The target is the DNA mimic protein DMP19 C-terminal domain-containing protein from Blastococcus sp. TF02-9.

Target sequence: MGHRVLGHPWRTGALPRVVCMTSVDVWSLYKTHADDRSLLSPAQRQVMAVCDWRQEVNADGFENYFRAWGGDTAEEALALLPTVLGDDWAKLLREGMDLLGSPYPIDADSRTNRIDQGQFTDALNGLDERFYALEGSTDADARLNDFVRTEAVGEWPPQNRGPERSFFGRLRRQR

Starting nanobody (VHH), numbered sequentially along the chain: DVQLQASGGGSVQAGGSLRLSCVASQNISLFWNMGWYRQVPGSQRERVALIFRSFPFYAGSVEGRFTISRDNAKNSIYLQMNNLKPEDSAVYYCRAGRGEKYWGQGTQVTVSS

The predicted pose of the binder on its target:
Amino acid sequence: MGHRVLGHPWRTGALPRVVCMTSVDVWSLYKTHADDRSLLSPAQRQVMAVCDWRQEVNADGFENYFRAWGGDTAEEALALLPTVLGDDWAKLLREGMDLLGSPYPIDADSRTNRIDQGQFTDALNGLDERFYALEGSTDADARLNDFVRTEAVGEWPPQNRGPERSFFGRLRRQR
Amino acid sequence: DVQLQASGGGSVQAGGSLRLSCVASQNISLFWNMGWYRQVPGSQRERVALIFRSFPFYAGSVEGRFTISRDNAKNSIYLQMNNLKPEDSAVYYCRAGRGEKYWGQGTQVTVSS
Repeated sequence: MGHRVLGHPWRTGALPRVVCMTSVDVWSLYKTHADDRSLLSPAQRQVMAVCDWRQEVNADGFENYFRAWGGDTAEEALALLPTVLGDDWAKLLREGMDLLGSPYPIDADSRTNRIDQGQFTDALNGLDERFYALEGSTDADARLNDFVRTEAVGEWPPQNRGPERSFFGRLRRQR
Repeated sequence: DVQLQASGGGSVQAGGSLRLSCVASQNISLFWNMGWYRQVPGSQRERVALIFRSFPFYAGSVEGRFTISRDNAKNSIYLQMNNLKPEDSAVYYCRAGRGEKYWGQGTQVTVSS
């Protein structure tokens, strides 16, 4: 098992390698920056938004993503998806957003009201199944890791700066 | 259907440690989303720790004290809980899946002052 020292365990079977500089991975960046994005570039915010989507849907599905503050960044995620993960991923998120209407409701309360008024449960569950199929057939972590190392994304701030520096800023008052 | 068996709960003094285990009836290498949730009576179940593929996430209240891990060879996930506080007292549930969401039976953790 040869590994970069990333903040998470590695699968077995990797051969030892001559020193490869430890590189920051997308989930370490997410942990560091997700709570305060005010100093991030547009490309960096788009990466965070794709992480919002992937993390929430993998945990609790599209419905939870849209009801939670993770859904606030759906448009930023959509902007990056064709470039990093491909059109199939972008179409999937677009279909979910379209269920909630046009224009897409930015705030979680509006999205929750729309879901409560609609009959979207079967459609959202179908999107979940397609999402999990894409995750199973795509190494999305590798693609995002490659992308965050490009010059187009640029240097990340050394630490979060802004008025809200705690996890509470992201999760307050949701039921 | 996948069955999950959680165990390892118990009573400890504040500052103590416990290790929760969750054994799956199927090969967990098929699941990339596994985690631990907890519930205090009268409250909603809350997320405690999650492994998405290989990367762990933690609730802010447990960061630095709890460690989630998986062992595919034993079909198990674990939650190492250190420096336990009375606020950590709850029924802990494991969860796993890929699209379907399977829940384990809860295991009680009680932390006394």

All structures and outcomes here are computed predictions, and none comes from an experiment.

## Step 1: Asn33 and Lys101

The p.Asn33Ser/p.Lys101Asn variant will presumably bind more weakly than its parent, the starting design. The edits shorten a polar side chain in the binder's CDR1 and remove a positive charge from CDR3. Neither molecule is placed reliably on the target, so contacts cannot explain the loss, and both edits are dropped.

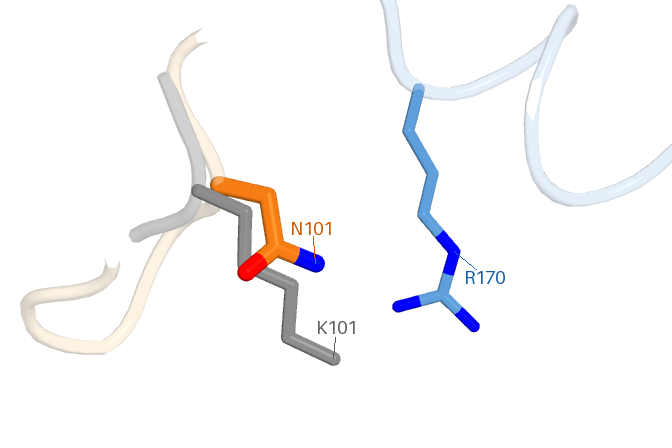
Close-up of p.Lys101Asn near target Arg170, with the old binder laid onto the new pose, the old side chain gray, the new one orange and the target residue blue. Throughout, dashed lines are the polar contacts of just the one model drawn; the discussion ignores those that don't recur across predictions.

## Step 2: Trp32

When p.Trp32Val is introduced into the parent, predicted binding is weakened. A large indole in CDR1 gives way to a small branched side chain, but with no trustworthy pose before or after, we cannot say what it touches. The parent keeps its tryptophan.

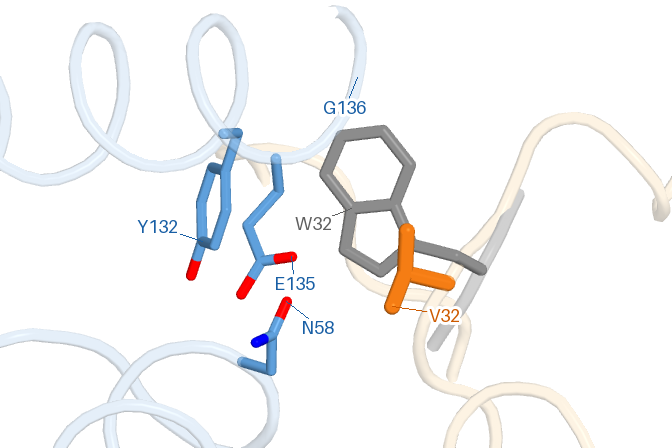
The p.Trp32Val edit with target Asn58, Tyr132, Glu135 and Gly136.

## Step 3: Lys101

For p.Lys101Pro, the prediction is that binding goes down. Proline removes a charge and restricts the CDR3 backbone. The docking remains uncertain and offers no structural explanation, and the parent stands.

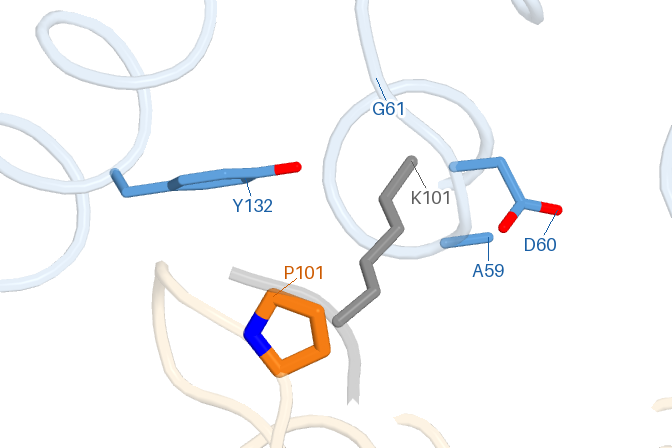
The p.Lys101Pro edit with target Ala59, Asp60, Gly61 and Tyr132.

## Step 4: Phe52

The p.Phe52His variant's engagement with the target is expected to fade. This CDR2 position keeps a ring, though a smaller and more polar one. Again there is no dependable complex to interpret, and the edit is set aside.

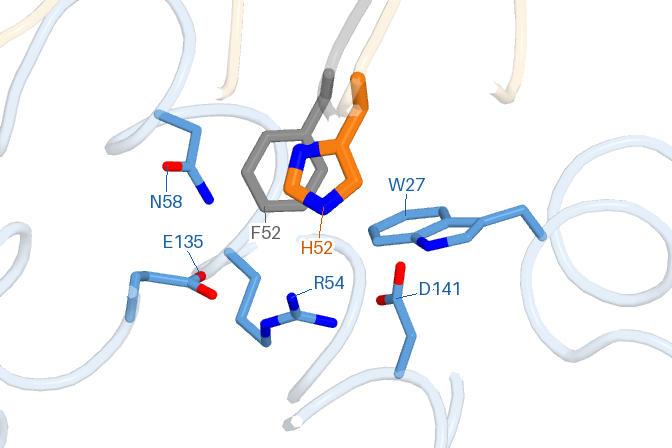
The p.Phe52His edit with target Trp27, Arg54, Asn58, Glu135 and Asp141.

## Step 5: Arg53

The p.Arg53Asp edit appears detrimental to modelled binding. It reverses a charge in CDR2, but neither charge yields a credible pose, so I would not read an electrostatic story into it. The starting design remains the parent.

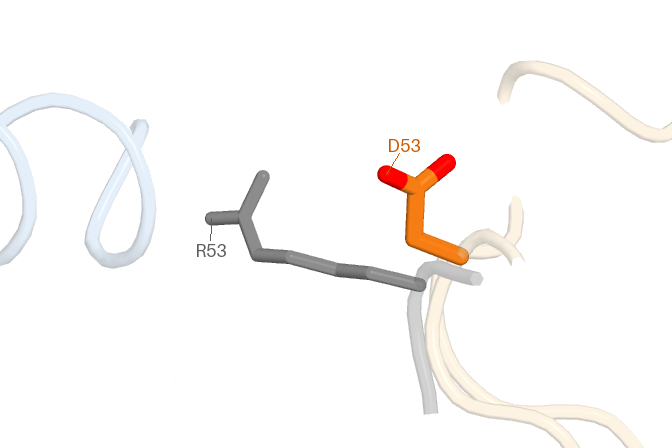
The p.Arg53Asp edit, with the old binder laid onto the new pose and no target residue close enough to draw.

## Step 6: Arg53 and Phe55

The p.Arg53Ser/p.Phe55Thr variant is predicted to bind far more strongly than the parent. With two bulky CDR2 side chains replaced by small hydroxyl-bearing ones, we now have a pose we can read. Binder Thr55 hydrogen-bonds to target Asp25 and the backbone of Ser28, and rests against Trp27 and Lys31. Binder Ser53 only grazes target Asp25, Trp27 and Asp141.

My inference is that smaller residues let the loop settle beside target Trp27, where a hydroxyl can find polar partners. The edits arrive together, so neither can take the credit alone. Both are carried into the new parent.

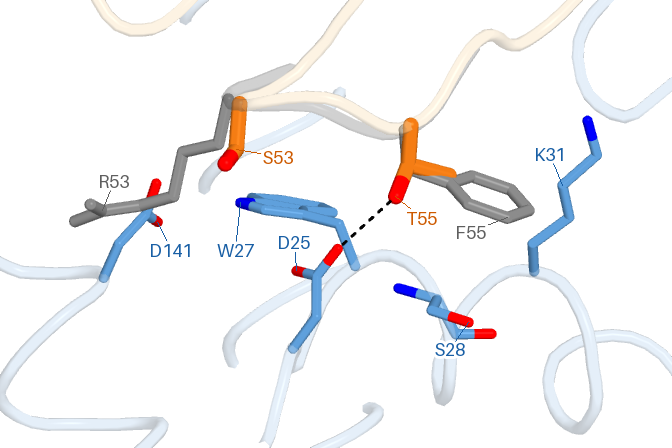
The p.Arg53Ser/p.Phe55Thr edits with target Asp25, Trp27, Ser28, Lys31 and Asp141, the old binder laid onto the new pose.

## Step 7: Ser53

Introducing p.Ser53His into the parent greatly weakens computed binding. The serine makes only glancing contact with target Asp25, Trp27 and Asp141, yet with histidine the binder no longer has a well-defined placement. There may simply be too little room for a ring: a residue can matter by staying out of the way. Serine stays.

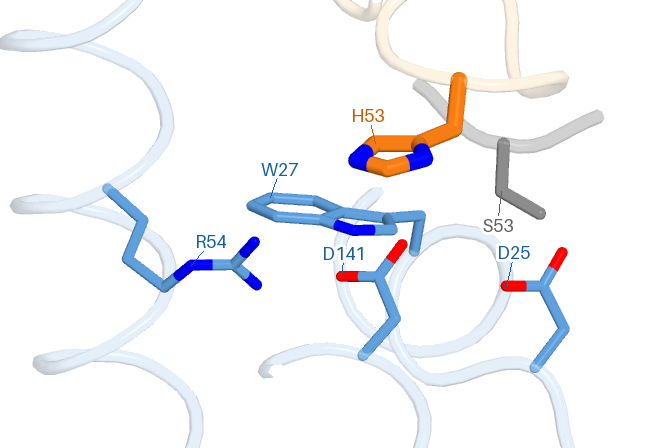
The p.Ser53His edit with target Asp25, Trp27, Arg54 and Asp141.

## Step 8: Phe52

The call for p.Phe52Thr is that predicted binding is sharply down. In the parent, Phe52 lies against target Trp27 and Gln55, whereas the variant cannot be docked with any certainty. Threonine probably lacks the reach and the broad nonpolar face needed to cover that patch. The edit is dropped.

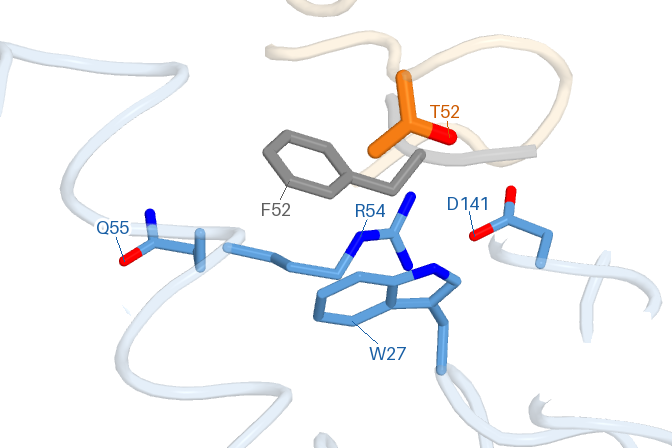
The p.Phe52Thr edit with target Trp27, Arg54, Gln55 and Asp141.

## Step 9: Trp32

With p.Trp32Arg, modelled engagement fades. Binder Trp32 sits against target Trp27, Arg54, Asn58 and Glu135, and hydrogen-bonds to that glutamate. Arginine instead forms a salt bridge with target Asp139 and hydrogen bonds to the backbone of Glu135 and Thr138.

Those look attractive, but the pose moves and binder Thr55 loses its hydrogen bond to target Asp25. The new polar contacts apparently do not repay what is given up, and the parent is unchanged.

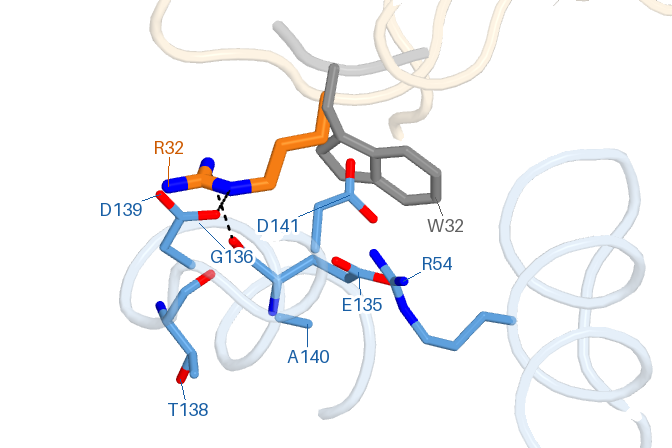
The p.Trp32Arg edit with target residues including Arg54, Glu135, Thr138 and Asp139.

## Step 10: Phe52 and Pro56

The p.Phe52Val/p.Pro56Tyr variant is expected to bind far more weakly than the parent. Valine still meets target Trp27 but no longer reaches Gln55. Binder Tyr56 keeps the backbone hydrogen bond that proline makes to target Lys31, with no added contact from its ring. The binder also shifts, and its Thr55 lets go of the target's Ser28 backbone.

This fits a need for phenylalanine at position 52, although losing proline's rigidity could also contribute. Neither edit is kept.

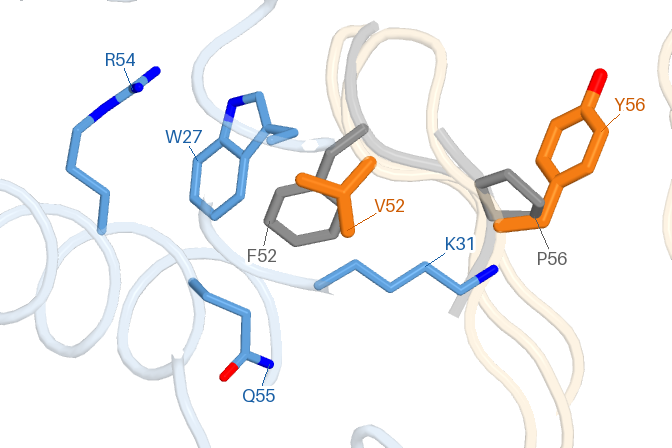
The p.Phe52Val/p.Pro56Tyr edits with target Trp27, Lys31, Arg54 and Gln55.

## Step 11: Phe57

When p.Phe57Arg enters the parent, predicted binding is severely weakened. Phe57 of CDR2 nestles among target Trp27, Tyr30, Lys31, Phe167 and Phe168, and with arginine no reliable pose remains. A largely aromatic pocket edged by a lysine is plausibly a poor place to bury a flexible, positively charged side chain. Phenylalanine is retained.

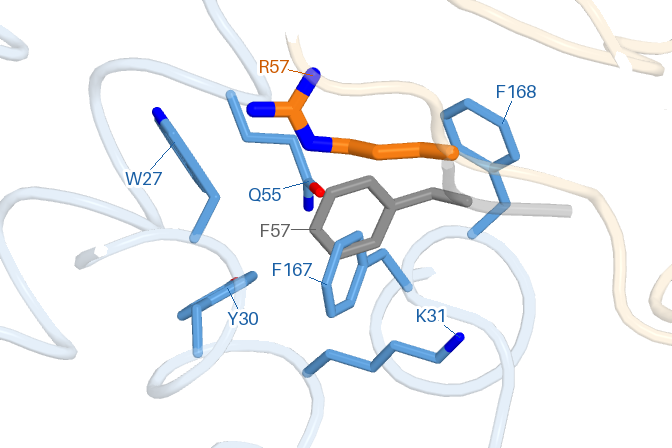
The p.Phe57Arg edit with target Trp27, Tyr30, Lys31, Gln55, Phe167 and Phe168.

## Step 12: Ser53 and Phe57

For p.Ser53His/p.Phe57Trp, computed binding is steeply down. The parent's arrangement, with Ser53 beside target Asp25 and Phe57 in the aromatic pocket, gives way to an uncertain pose. Histidine alone does this in step 7, so we cannot tell whether the pocket would accept tryptophan. Both edits are discarded.

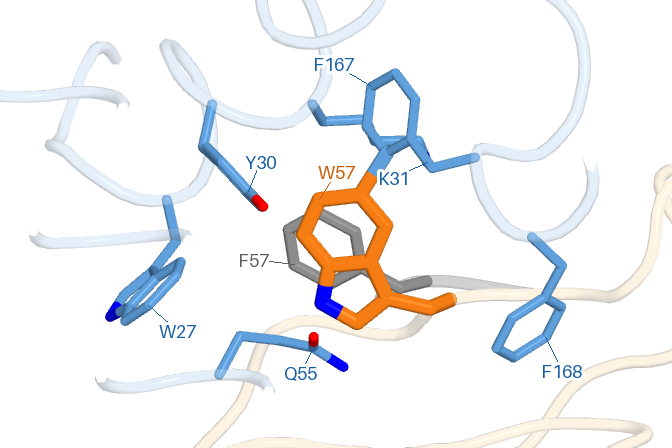
The p.Phe57Trp edit with target Trp27, Tyr30, Lys31, Gln55, Phe167 and Phe168.

## Step 13: Tyr58

The p.Tyr58Trp variant's hold on the target is predicted to loosen. Tyr58 in CDR2 just brushes target Ser166, Phe167 and Phe168. Tryptophan leans on target Lys31 and uses its own backbone to hydrogen-bond to Ser166, while the pose shifts. These contacts do not themselves explain the loss, though the movement may compromise the fit nearby. Tyrosine stays.

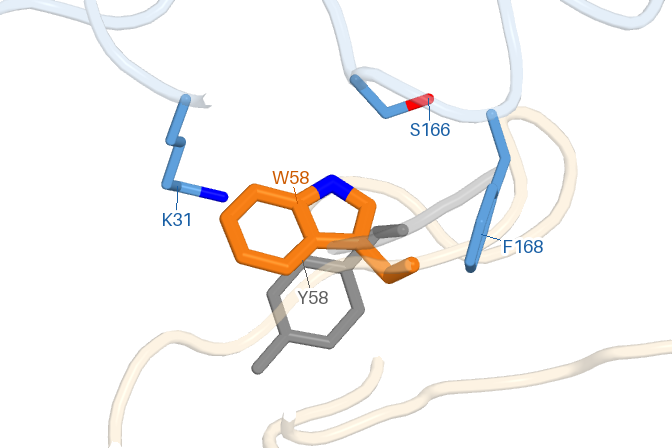
The p.Tyr58Trp edit with target Lys31, Ser166 and Phe168.

## Step 14: Gly99

The p.Gly99Lys edit appears harmful to predicted binding. Gly99 in CDR3 hardly reaches target Tyr132. Lysine lies along target Asp60, Gly61, Asp128 and Tyr132, with a hydrogen bond to Asn125 and a salt bridge to Asp128.

The binder repositions, so that its Trp32 meets target Gln55, its Phe52 meets Phe167 and its Arg98 hydrogen-bonds to Asn58. In exchange, its Asn33 comes off target Asn58, its Arg47 loses a salt bridge to Asp60, and its Thr55 loses the hydrogen bond to Asp25. I suspect the displaced interactions, and perhaps glycine's flexibility, are worth more than the gains. The edit is not kept.

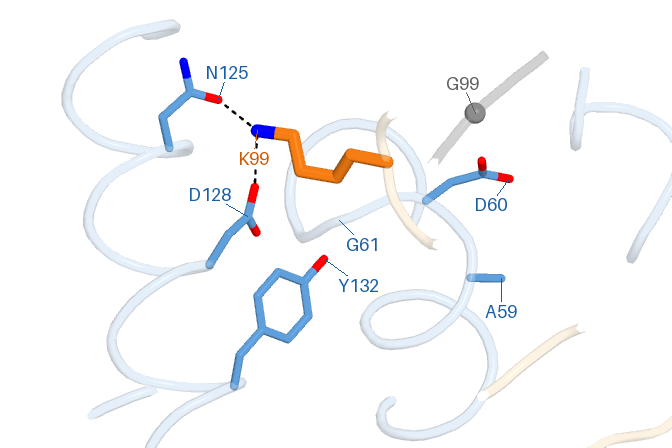
The p.Gly99Lys edit with target residues including Asp60, Asn125, Asp128 and Tyr132, the old binder laid onto the new pose.

## Step 15: Phe52 and Lys101

The p.Phe52Asp/p.Lys101Arg variant is predicted to bind much more weakly than the parent. Binder Phe52 covers target Trp27 and Gln55, while binder Lys101 has no persistent partner. After the edits there is no convincing pose. Putting a carboxylate in place of the ring is the likelier cause, given the other results at position 52, but the pair does not isolate it. The parent stands.

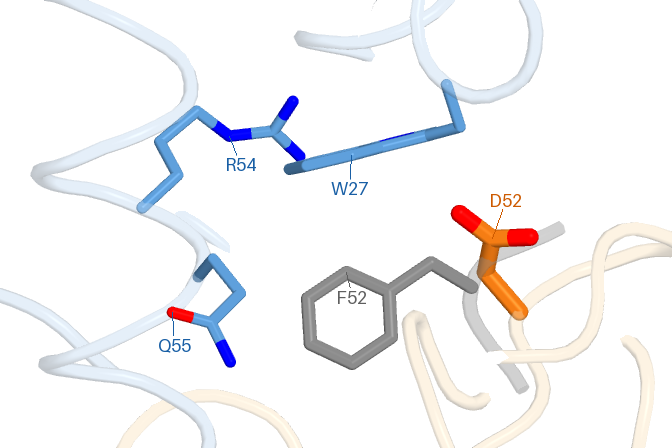
The p.Phe52Asp edit with target Trp27, Arg54 and Gln55, the variant laid onto the parent's pose.

## Step 16: Lys101

When p.Lys101Pro is introduced into the current parent, modelled binding improves. Where lysine finds no lasting contact, proline sits against target Tyr132, and its ring is a natural partner for an aromatic side chain. The pose adjusts: binder Arg47 gains packing against target Asp60, and binder Arg95 loses a hydrogen bond to the backbone of target Ala59.

The same edit is unfavorable in step 3. Presumably proline pays off only once the altered CDR2 has seated the binder. This variant becomes the parent.

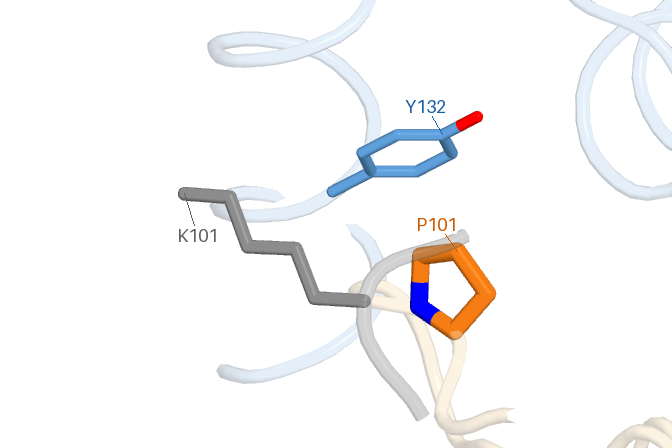
The p.Lys101Pro edit with target Tyr132, the old binder laid onto the new pose.

## Step 17: Trp32

The call for p.Trp32Val is that predicted binding is up. In this parent, Trp32 contacts target Asn58 and Glu135, and valine keeps only Glu135, so the contacts do not account for the gain. A compact side chain may let the surrounding interface settle more comfortably. Any such benefit must depend on the intervening edits, since the same change is unfavorable in step 2. Valine is carried forward.

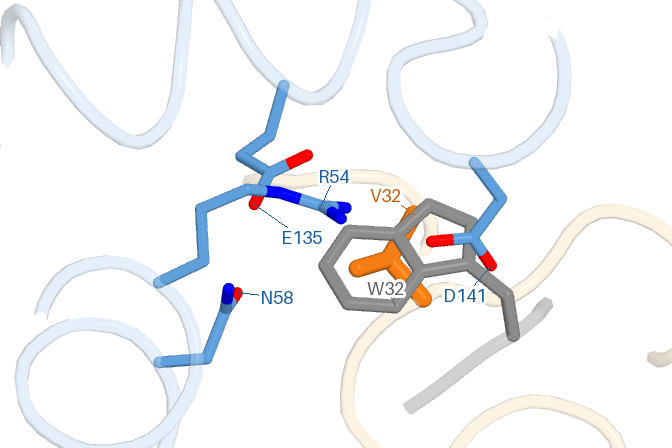
The p.Trp32Val edit with target Arg54, Asn58, Glu135 and Asp141.

## The resulting design

The best design overall is p.Trp32Val/p.Arg53Ser/p.Phe55Thr/p.Lys101Pro. It is predicted to bind far better than the start, and its interface is modelled with confidence.

Final sequence: DVQLQASGGGSVQAGGSLRLSCVASQNISLFVNMGWYRQVPGSQRERVALIFSSTPFYAGSVEGRFTISRDNAKNSIYLQMNNLKPEDSAVYYCRAGRGEPYWGQGTQVTVSS

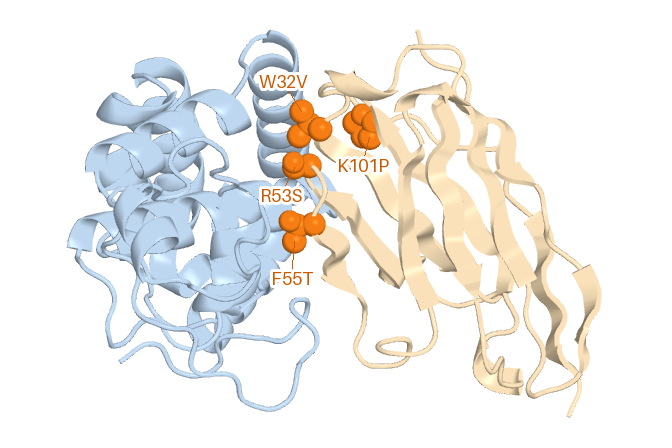
The whole final complex, with the target pale blue, the binder pale orange and the side chains that differ from the start as orange spheres.

## What this target wants from a binder

The predictions favor an interface built around CDR2 and the target's aromatic surface. Binder Phe52 covers target Trp27, Gln55 and Asn58, while binder Phe57 occupies the pocket formed by Trp27, Tyr30, Lys31, Phe167 and Phe168. The binder's Leu50 and Ala59 add nonpolar contact with target Phe168.

Between the two phenylalanines, small polar side chains are favored. In the final model, binder Ser53 supplies the hydrogen bond to target Asp25, and binder Thr55 rests on Trp27 and Lys31 while bonding to the Ser28 backbone. The backbone of binder Pro56 bonds to target Lys31.

Polar contacts support this core. From the framework, Arg47 forms salt bridges with target Glu56 and Asp60, Tyr37 bonds to the backbone of target Ala59, and the Gly60 backbone bonds to target Ser166. From CDR3, Arg95 reaches the target backbone at Asn58 and, once more, Ala59, while Arg98 reaches it at Gly136. With CDR2 in place, compact nonpolar residues do best of those tried at binder positions 32 and 101: valine against target Glu135 and proline against Tyr132.

The predictions argue against smaller or more polar replacements for binder Phe52, bulk at position 53, arginine at 57 and tryptophan at 58. They also disfavor long, positively charged side chains at 32 and 99, whose new salt bridges come with a shifted pose and the loss of established contacts.